Side-chain edits to a minibinder against the probable phosphatase YcdX

A loop leucine stood out in the chosen site on YcdX, a probable phosphatase from Eubacteriales, offering a hydrophobic side chain among polar and charged neighbors. A 70-residue minibinder was modelled against this site. All structures and outcomes described here were computed, and none came from a binding measurement.

Target sequence: MRIIADTHCHTIASTHAYSTWMENIHAAREAGLSYLAITDHGPTMPGSPGRWYFKNLKIIPRQVEGVFLLTGVECNVVDFDGTIDYVEDEHKNLDWVIASIHSSTLLTKEAPTVESCTNAWLQIAKDPRVCVIGHCGQPKFKFDYERVIPEFGRGGKLVEINNNSFHVRRDAVINCREIALLCKKHGVRVIVNTDSHFATQVGHAGLALKMLDEIGFPEELVVNSSVERFRQYLKERNIHLED

Starting binder sequence: MTIEEIKAQAIADAREVLGDDNVSDDATYYVSIRPYIYKGEPKLAVRVEIVQPKGGEDVLEVVQVLFDPN

A model of the two together, with the target as the first chain:
Amino acid sequence: MRIIADTHCHTIASTHAYSTWMENIHAAREAGLSYLAITDHGPTMPGSPGRWYFKNLKIIPRQVEGVFLLTGVECNVVDFDGTIDYVEDEHKNLDWVIASIHSSTLLTKEAPTVESCTNAWLQIAKDPRVCVIGHCGQPKFKFDYERVIPEFGRGGKLVEINNNSFHVRRDAVINCREIALLCKKHGVRVIVNTDSHFATQVGHAGLALKMLDEIGFPEELVVNSSVERFRQYLKERNIHLED
Amino acid sequence: MTIEEIKAQAIADAREVLGDDNVSDDATYYVSIRPYIYKGEPKLAVRVEIVQPKGGEDVLEVVQVLFDPN
């Protein structure tokens, strides 16, 4: 299987990524993608873009170089109550919201535990603003997968299989496999993304796709492996790119 | 609290988060303060960047802590 959409990509506006919108769009075209979502970091992440960046994304055309464009944000989880740094007046008109836990964005002195991370994700599973559960295989933020993954399904969330996780942490690869097996078991939809920080990474999710193939993951649960399936999900979210 | 008191407390808080045994005596701290809205309430977000030696190279850790603005 291949991806036809990459919905977790950063630009130079998140200052630890190094490509423009246009460079990412060109890379998406070269990778044969039909859709691209640019999802720069929410305000708690060091080096994240300011308020004006998100508020002015309305000027981005819905299609460039044959690629349909989604505007989005990777929101940061900031506590173990499931609070995310979604700012209503900045983000309400964006198409695509990812929620991710990062060490640098937690605003609590409490160390993460399986119980606290479980509580955070259970609340996020119910958050109607969130569509994607970002890179949740992190060993430091391990949670009760058996308890939470069915709740992601009930909440209509896409569980991200994040290709960058396969580069940065070996033990995250083990956790990503466990999460994917539970998504298979419970019929929970996944989305395969790159988490690209440089344009040449866009659309290249070979490590994530290889893992899904190895476990016999059903393609019908991979939302972004088919234009028809991805378009149906956009309709489910009331996202209209061809208006 | 003064800005100096906030910085000193944030460094102490960051050491607690990381664990004192995991912070080198040779660590360098960079502290910045910015306004932040947390659950609808205005706060000061204090970012502590910690650069410390580990295995012959410097490692960066980032901890953020909230303070009341008043």

At the start, binder residues Y36, Q64 and L66 surrounded that leucine, L107. Y36 also hydrogen-bonded to target T44, Q64 to the backbone of target T44 and S104, and binder R34 to the backbone of target P43. Binder R47 lay against target P46, and binder V62 against S104.

Binder Y38 touched target V78 and hydrogen-bonded to target D79, while its neighbor K39 formed salt bridges with target D79 and D81 and rested on T83. From the binder's first helix, D13 and V17 met target K109. Each step edited the baseline, meaning the best design up to that point.

The first step, Y36F/Y38R in the binder's first strand, underperformed in silico. F36 touched target V78 and L107 but lacked the hydroxyl to bond with T44. R38 formed salt bridges with target D79 and D81, while binder K39 lost its bridge to D79, suggesting competition between the positive charges. Either edit could have been responsible, and both were dropped.

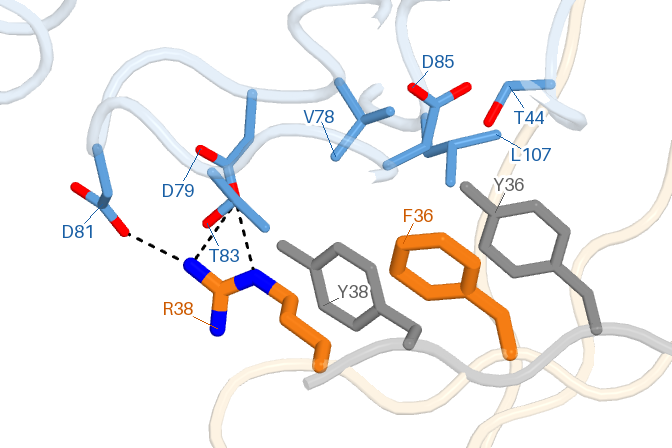
Y36F/Y38R near target T44, V78, D79, D81 and L107, with old side chains in gray, new ones in orange and target residues in blue. The close-ups each come from a single predicted structure, whose polar contacts are dashed; the description keeps to bonds found in a majority of the models.

With A45L, in the second strand, the design was predicted to bind better. Alanine had made no lasting contact, whereas leucine reached target L107, probably burying more of its hydrophobic surface. L45 entered the baseline.

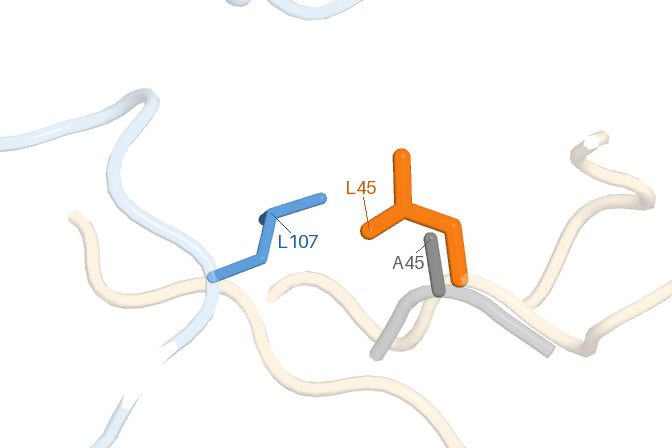
A45L beside target L107.

Q64T, in the third strand, made the design far less likely to bind, by the model. Threonine kept the hydrogen bond to target S104 and touched L107, but lost the bond to the T44 backbone. It was presumably too short to span the gap as glutamine had.

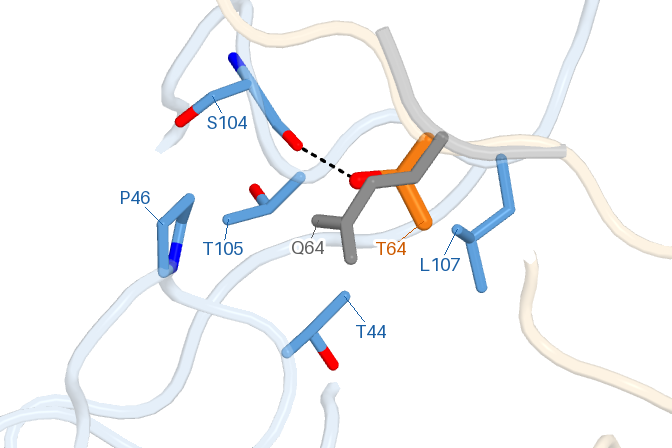
Q64T with target T44, S104 and L107.

K39N/L66F, in a loop and the third strand, was predicted to bind much worse. The complex could not be modelled reliably, so the new contacts were unknown. Asparagine removed the charge that had paired with target D79 and D81, and phenylalanine added bulk where leucine had met L107, but their effects could not be separated.

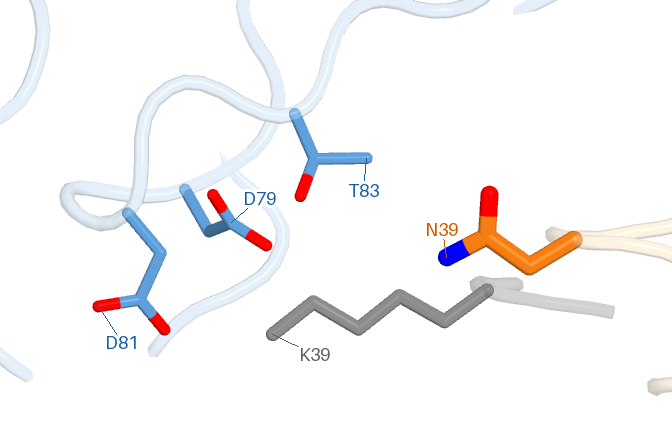
K39N with target D79, D81 and T83.

Q64R underperformed severely in silico. No dependable binding arrangement emerged. A longer, charged side chain may have been unable to reproduce glutamine's hydrogen bonds to the target backbone at T44 and S104.

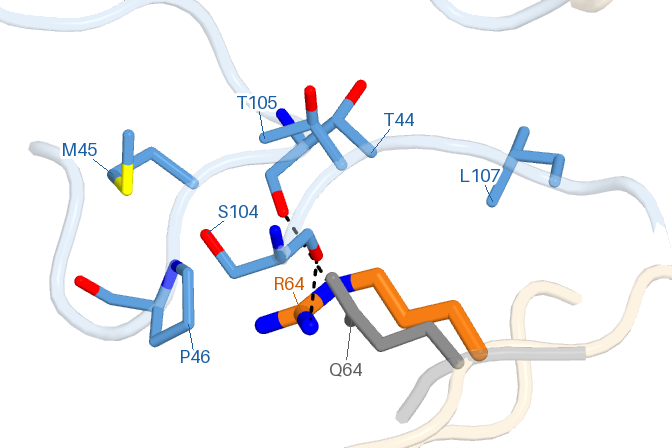
Q64R with target T44, P46 and S104.

The next step, A12R/V65L in the first helix and third strand, was more likely to bind, by the model, and became the baseline. Neither alanine nor arginine at position 12 held a target contact. L65 only grazed target L107, T108 and K109, where valine had made no stable contact. Such small differences did not explain the gain.

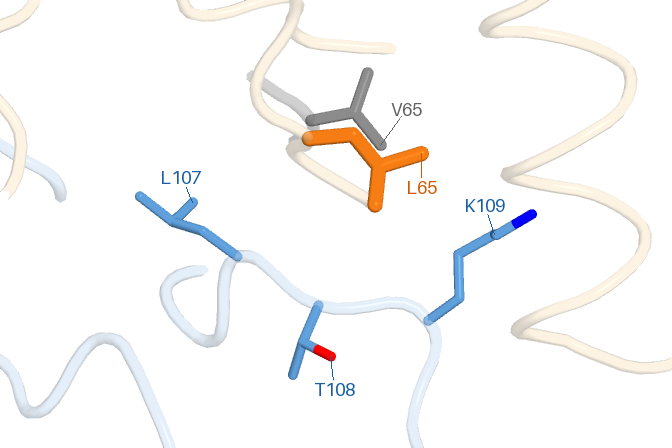
V65L near target L107, T108 and K109.

R47M, in the second strand, outperformed that baseline in silico and was kept. Both side chains lay against target P46. Methionine plausibly suited the nonpolar proline ring better, covering it without bringing a charge into the interface.

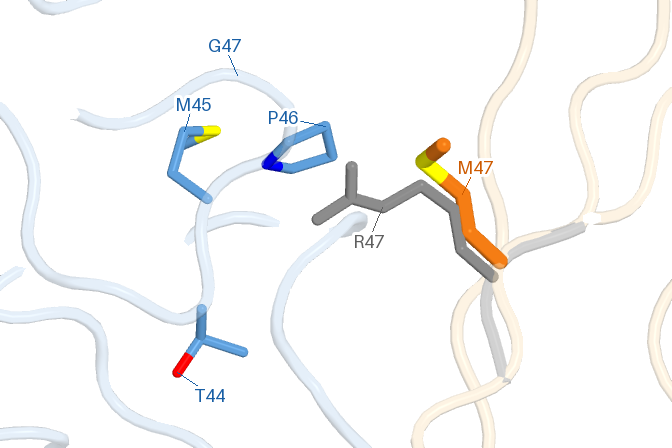
R47M beside target P46 and its loop.

Predicted binding was worse with Y38K. Lysine formed a salt bridge with target D79 but gave up tyrosine's packing against V78, and binder K39 lost its bridges to D79 and D81. As in the first step, a positive charge at position 38 seemed to compete with its neighbor.

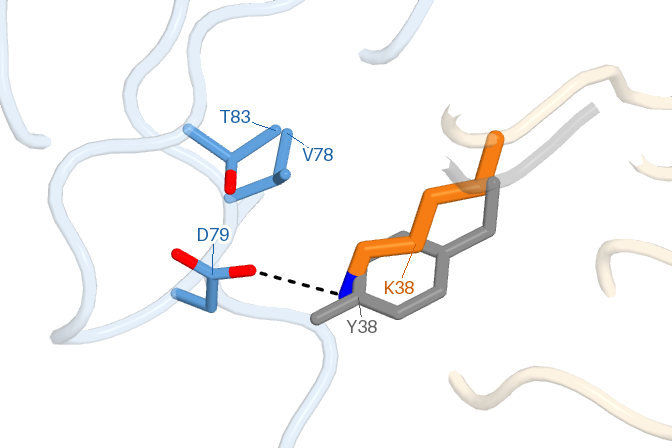
Y38K with target V78, D79 and T83.

L65W left the design much less likely to bind, by the model. Tryptophan pressed against target K109, which leucine had only brushed. Meanwhile, contacts that the baseline had acquired disappeared: a salt bridge from binder E16 to K109, and the packing of binder Q64 against target P46. The large ring may have shifted the binder on the site.

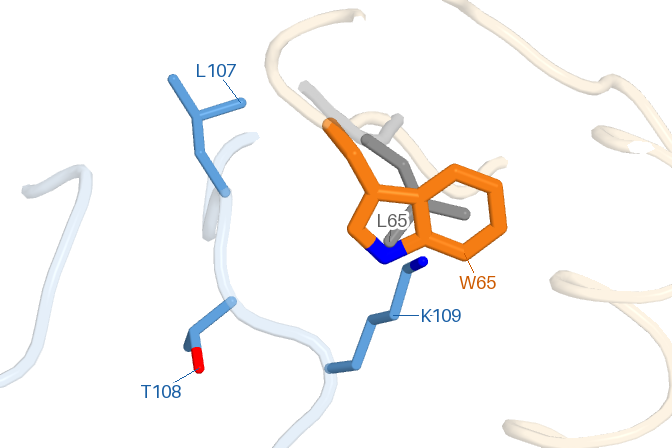
L65W near target L107, T108 and K109.

Y36N/L45M underperformed by a wide margin in silico. M45 still touched target L107 and also reached T44, but N36 lost the hydrogen bond and packing to T44 and scarcely met L107. The contacts pointed toward the missing tyrosine, although neither edit was tried alone.

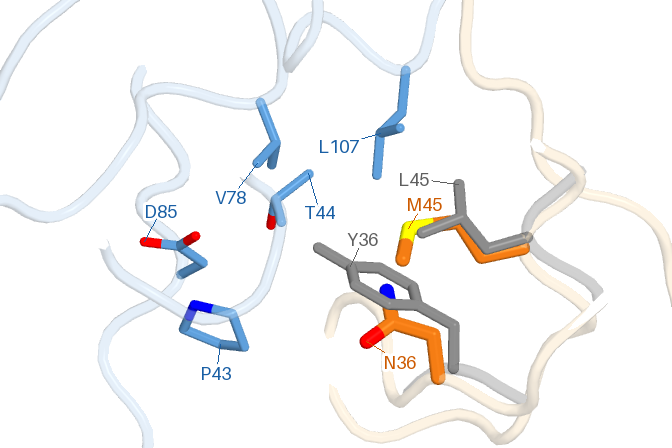
Y36N/L45M with target T44 and L107.

The loop edit K39T was predicted to bind worse. Threonine lay against target T83 and D85 but could not replace the salt bridges to D79 and D81. Binder Y38 also moved from target V78 and D79 toward P43 and V87, so the lysine may have helped hold its neighbor in place.

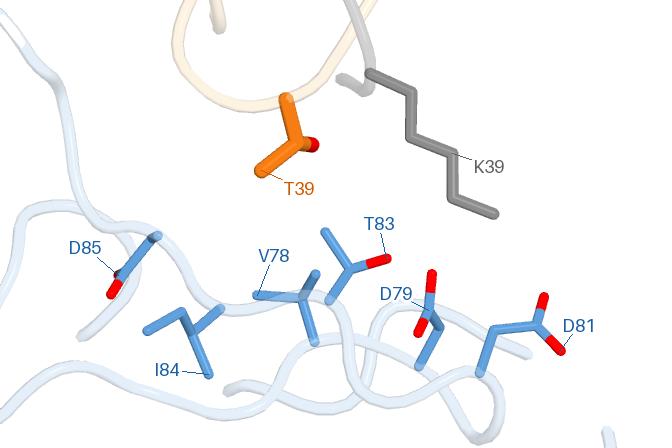
K39T with target D79, D81, T83 and D85.

E57R, in the third strand, left predicted binding about the same and was not adopted. Neither side chain engaged the target steadily, which probably explained why reversing the charge mattered so little.

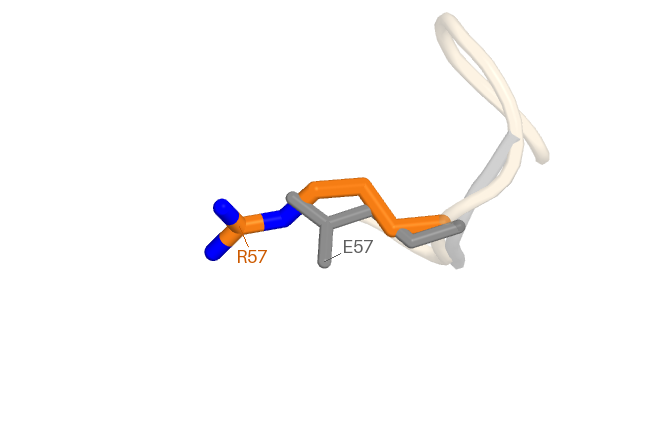
E57R, with no target residue near enough to show.

R12E/L65V performed on a par with the baseline in silico, so R12 and L65 stayed. Position 12 still had no lasting target contact, and valine lost only a faint touch on target K109. The earlier gain from A12R/V65L therefore did not seem to require arginine or leucine specifically, and its cause remained unclear.

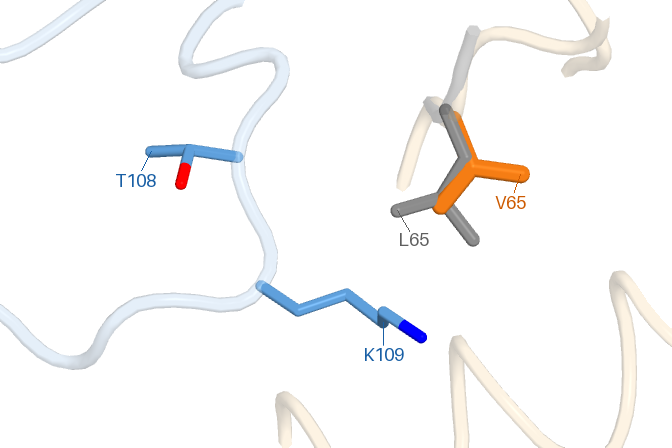
L65V near target T108 and K109.

With R34W/Y36V in the first strand, the design was predicted to bind far worse. Neither new residue kept hold of the target, so the hydrogen bonds to P43 and T44 vanished along with tyrosine's packing. Binder E16 also lost target K109, and binder Q64 lost target P46. A new contact between binder Y38 and target L107 evidently did not compensate.

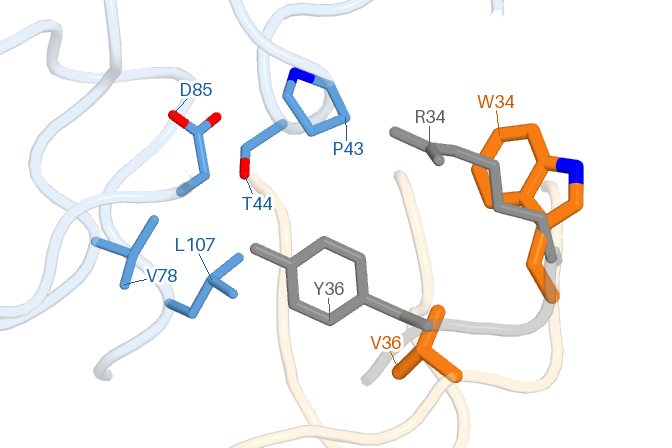
R34W/Y36V with target P43, T44 and L107.

Y38L/K39N was far less likely to bind, by the model. Leucine only skimmed target V78 and T83, and asparagine hardly reached T83. Together, these shorter, neutral residues abandoned the hydrogen bond and salt bridges to the target's aspartates, a likely reason for the decline.

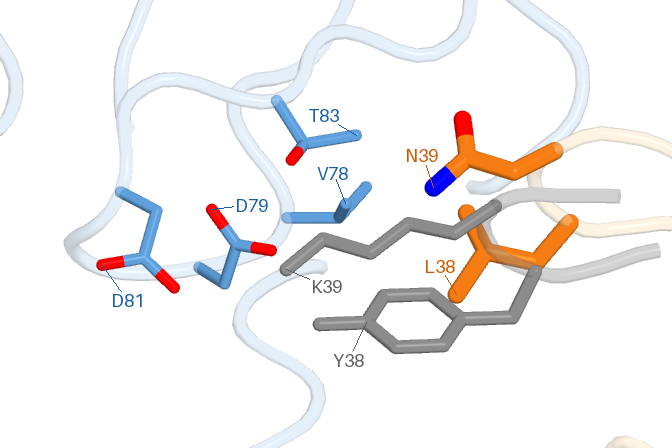
Y38L/K39N with target V78, D79, D81 and T83.

Q64W greatly underperformed in silico. Glutamine had bonded to the backbone of target T44 and S104 while lying against P46, but with tryptophan the binder could not be placed with confidence. The rigid ring probably matched neither the space nor the amide's hydrogen bonding.

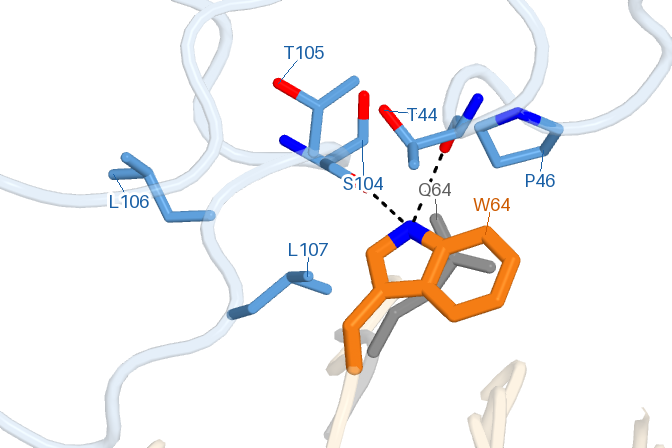
Q64W with target T44, P46 and S104.

Q64R, tried again on the newer baseline, was once more predicted to bind much worse. The binder's placement was again uncertain, suggesting that the intervening edits had not eased its dependence on glutamine's backbone bonds.

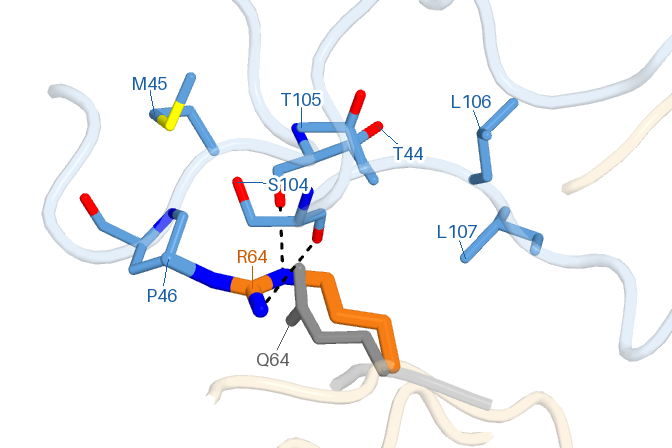
Q64R with target T44, P46, S104 and L107.

The best design overall carried A12R/A45L/R47M/V65L. It was predicted to bind far better than the starting design, and its interface was modelled with confidence.

Final binder sequence: MTIEEIKAQAIRDAREVLGDDNVSDDATYYVSIRPYIYKGEPKLLVMVEIVQPKGGEDVLEVVQLLFDPN

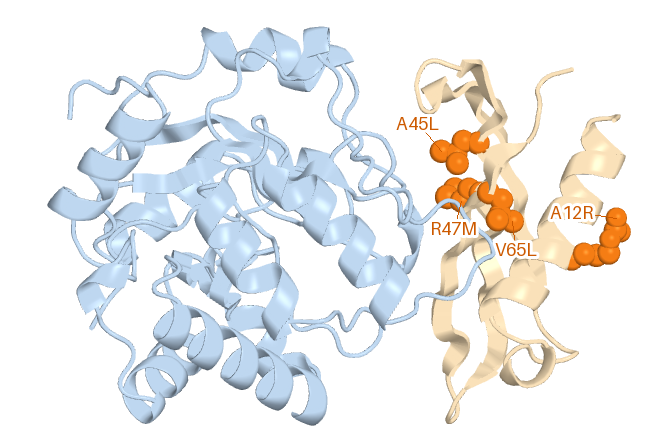
The final complex, with the target in pale blue, the binder in pale orange and the side chains changed from the start as orange spheres.

The predictions favored a binder that covered the target's nonpolar residues while preserving the polar contacts around them. Binder Y36, L45 and L66 enclosed target L107, and methionine at position 47 was preferred over arginine against target P46. Glutamine at position 64 linked the target backbone at T44 and S104, and shorter, charged or aromatic replacements all fared far worse. Binder R34 and Y36 supplied hydrogen bonds to target P43 and T44, though neither was edited alone.

At the target's acidic loop, the predictions favored tyrosine at binder position 38 beside lysine at 39, while the acidic binder residues D13 and E16 paired with target K109. They argued against adding a positive charge at 38, removing the charge at 39, placing a bulky ring at 65 and, most consistently, replacing the glutamine at 64.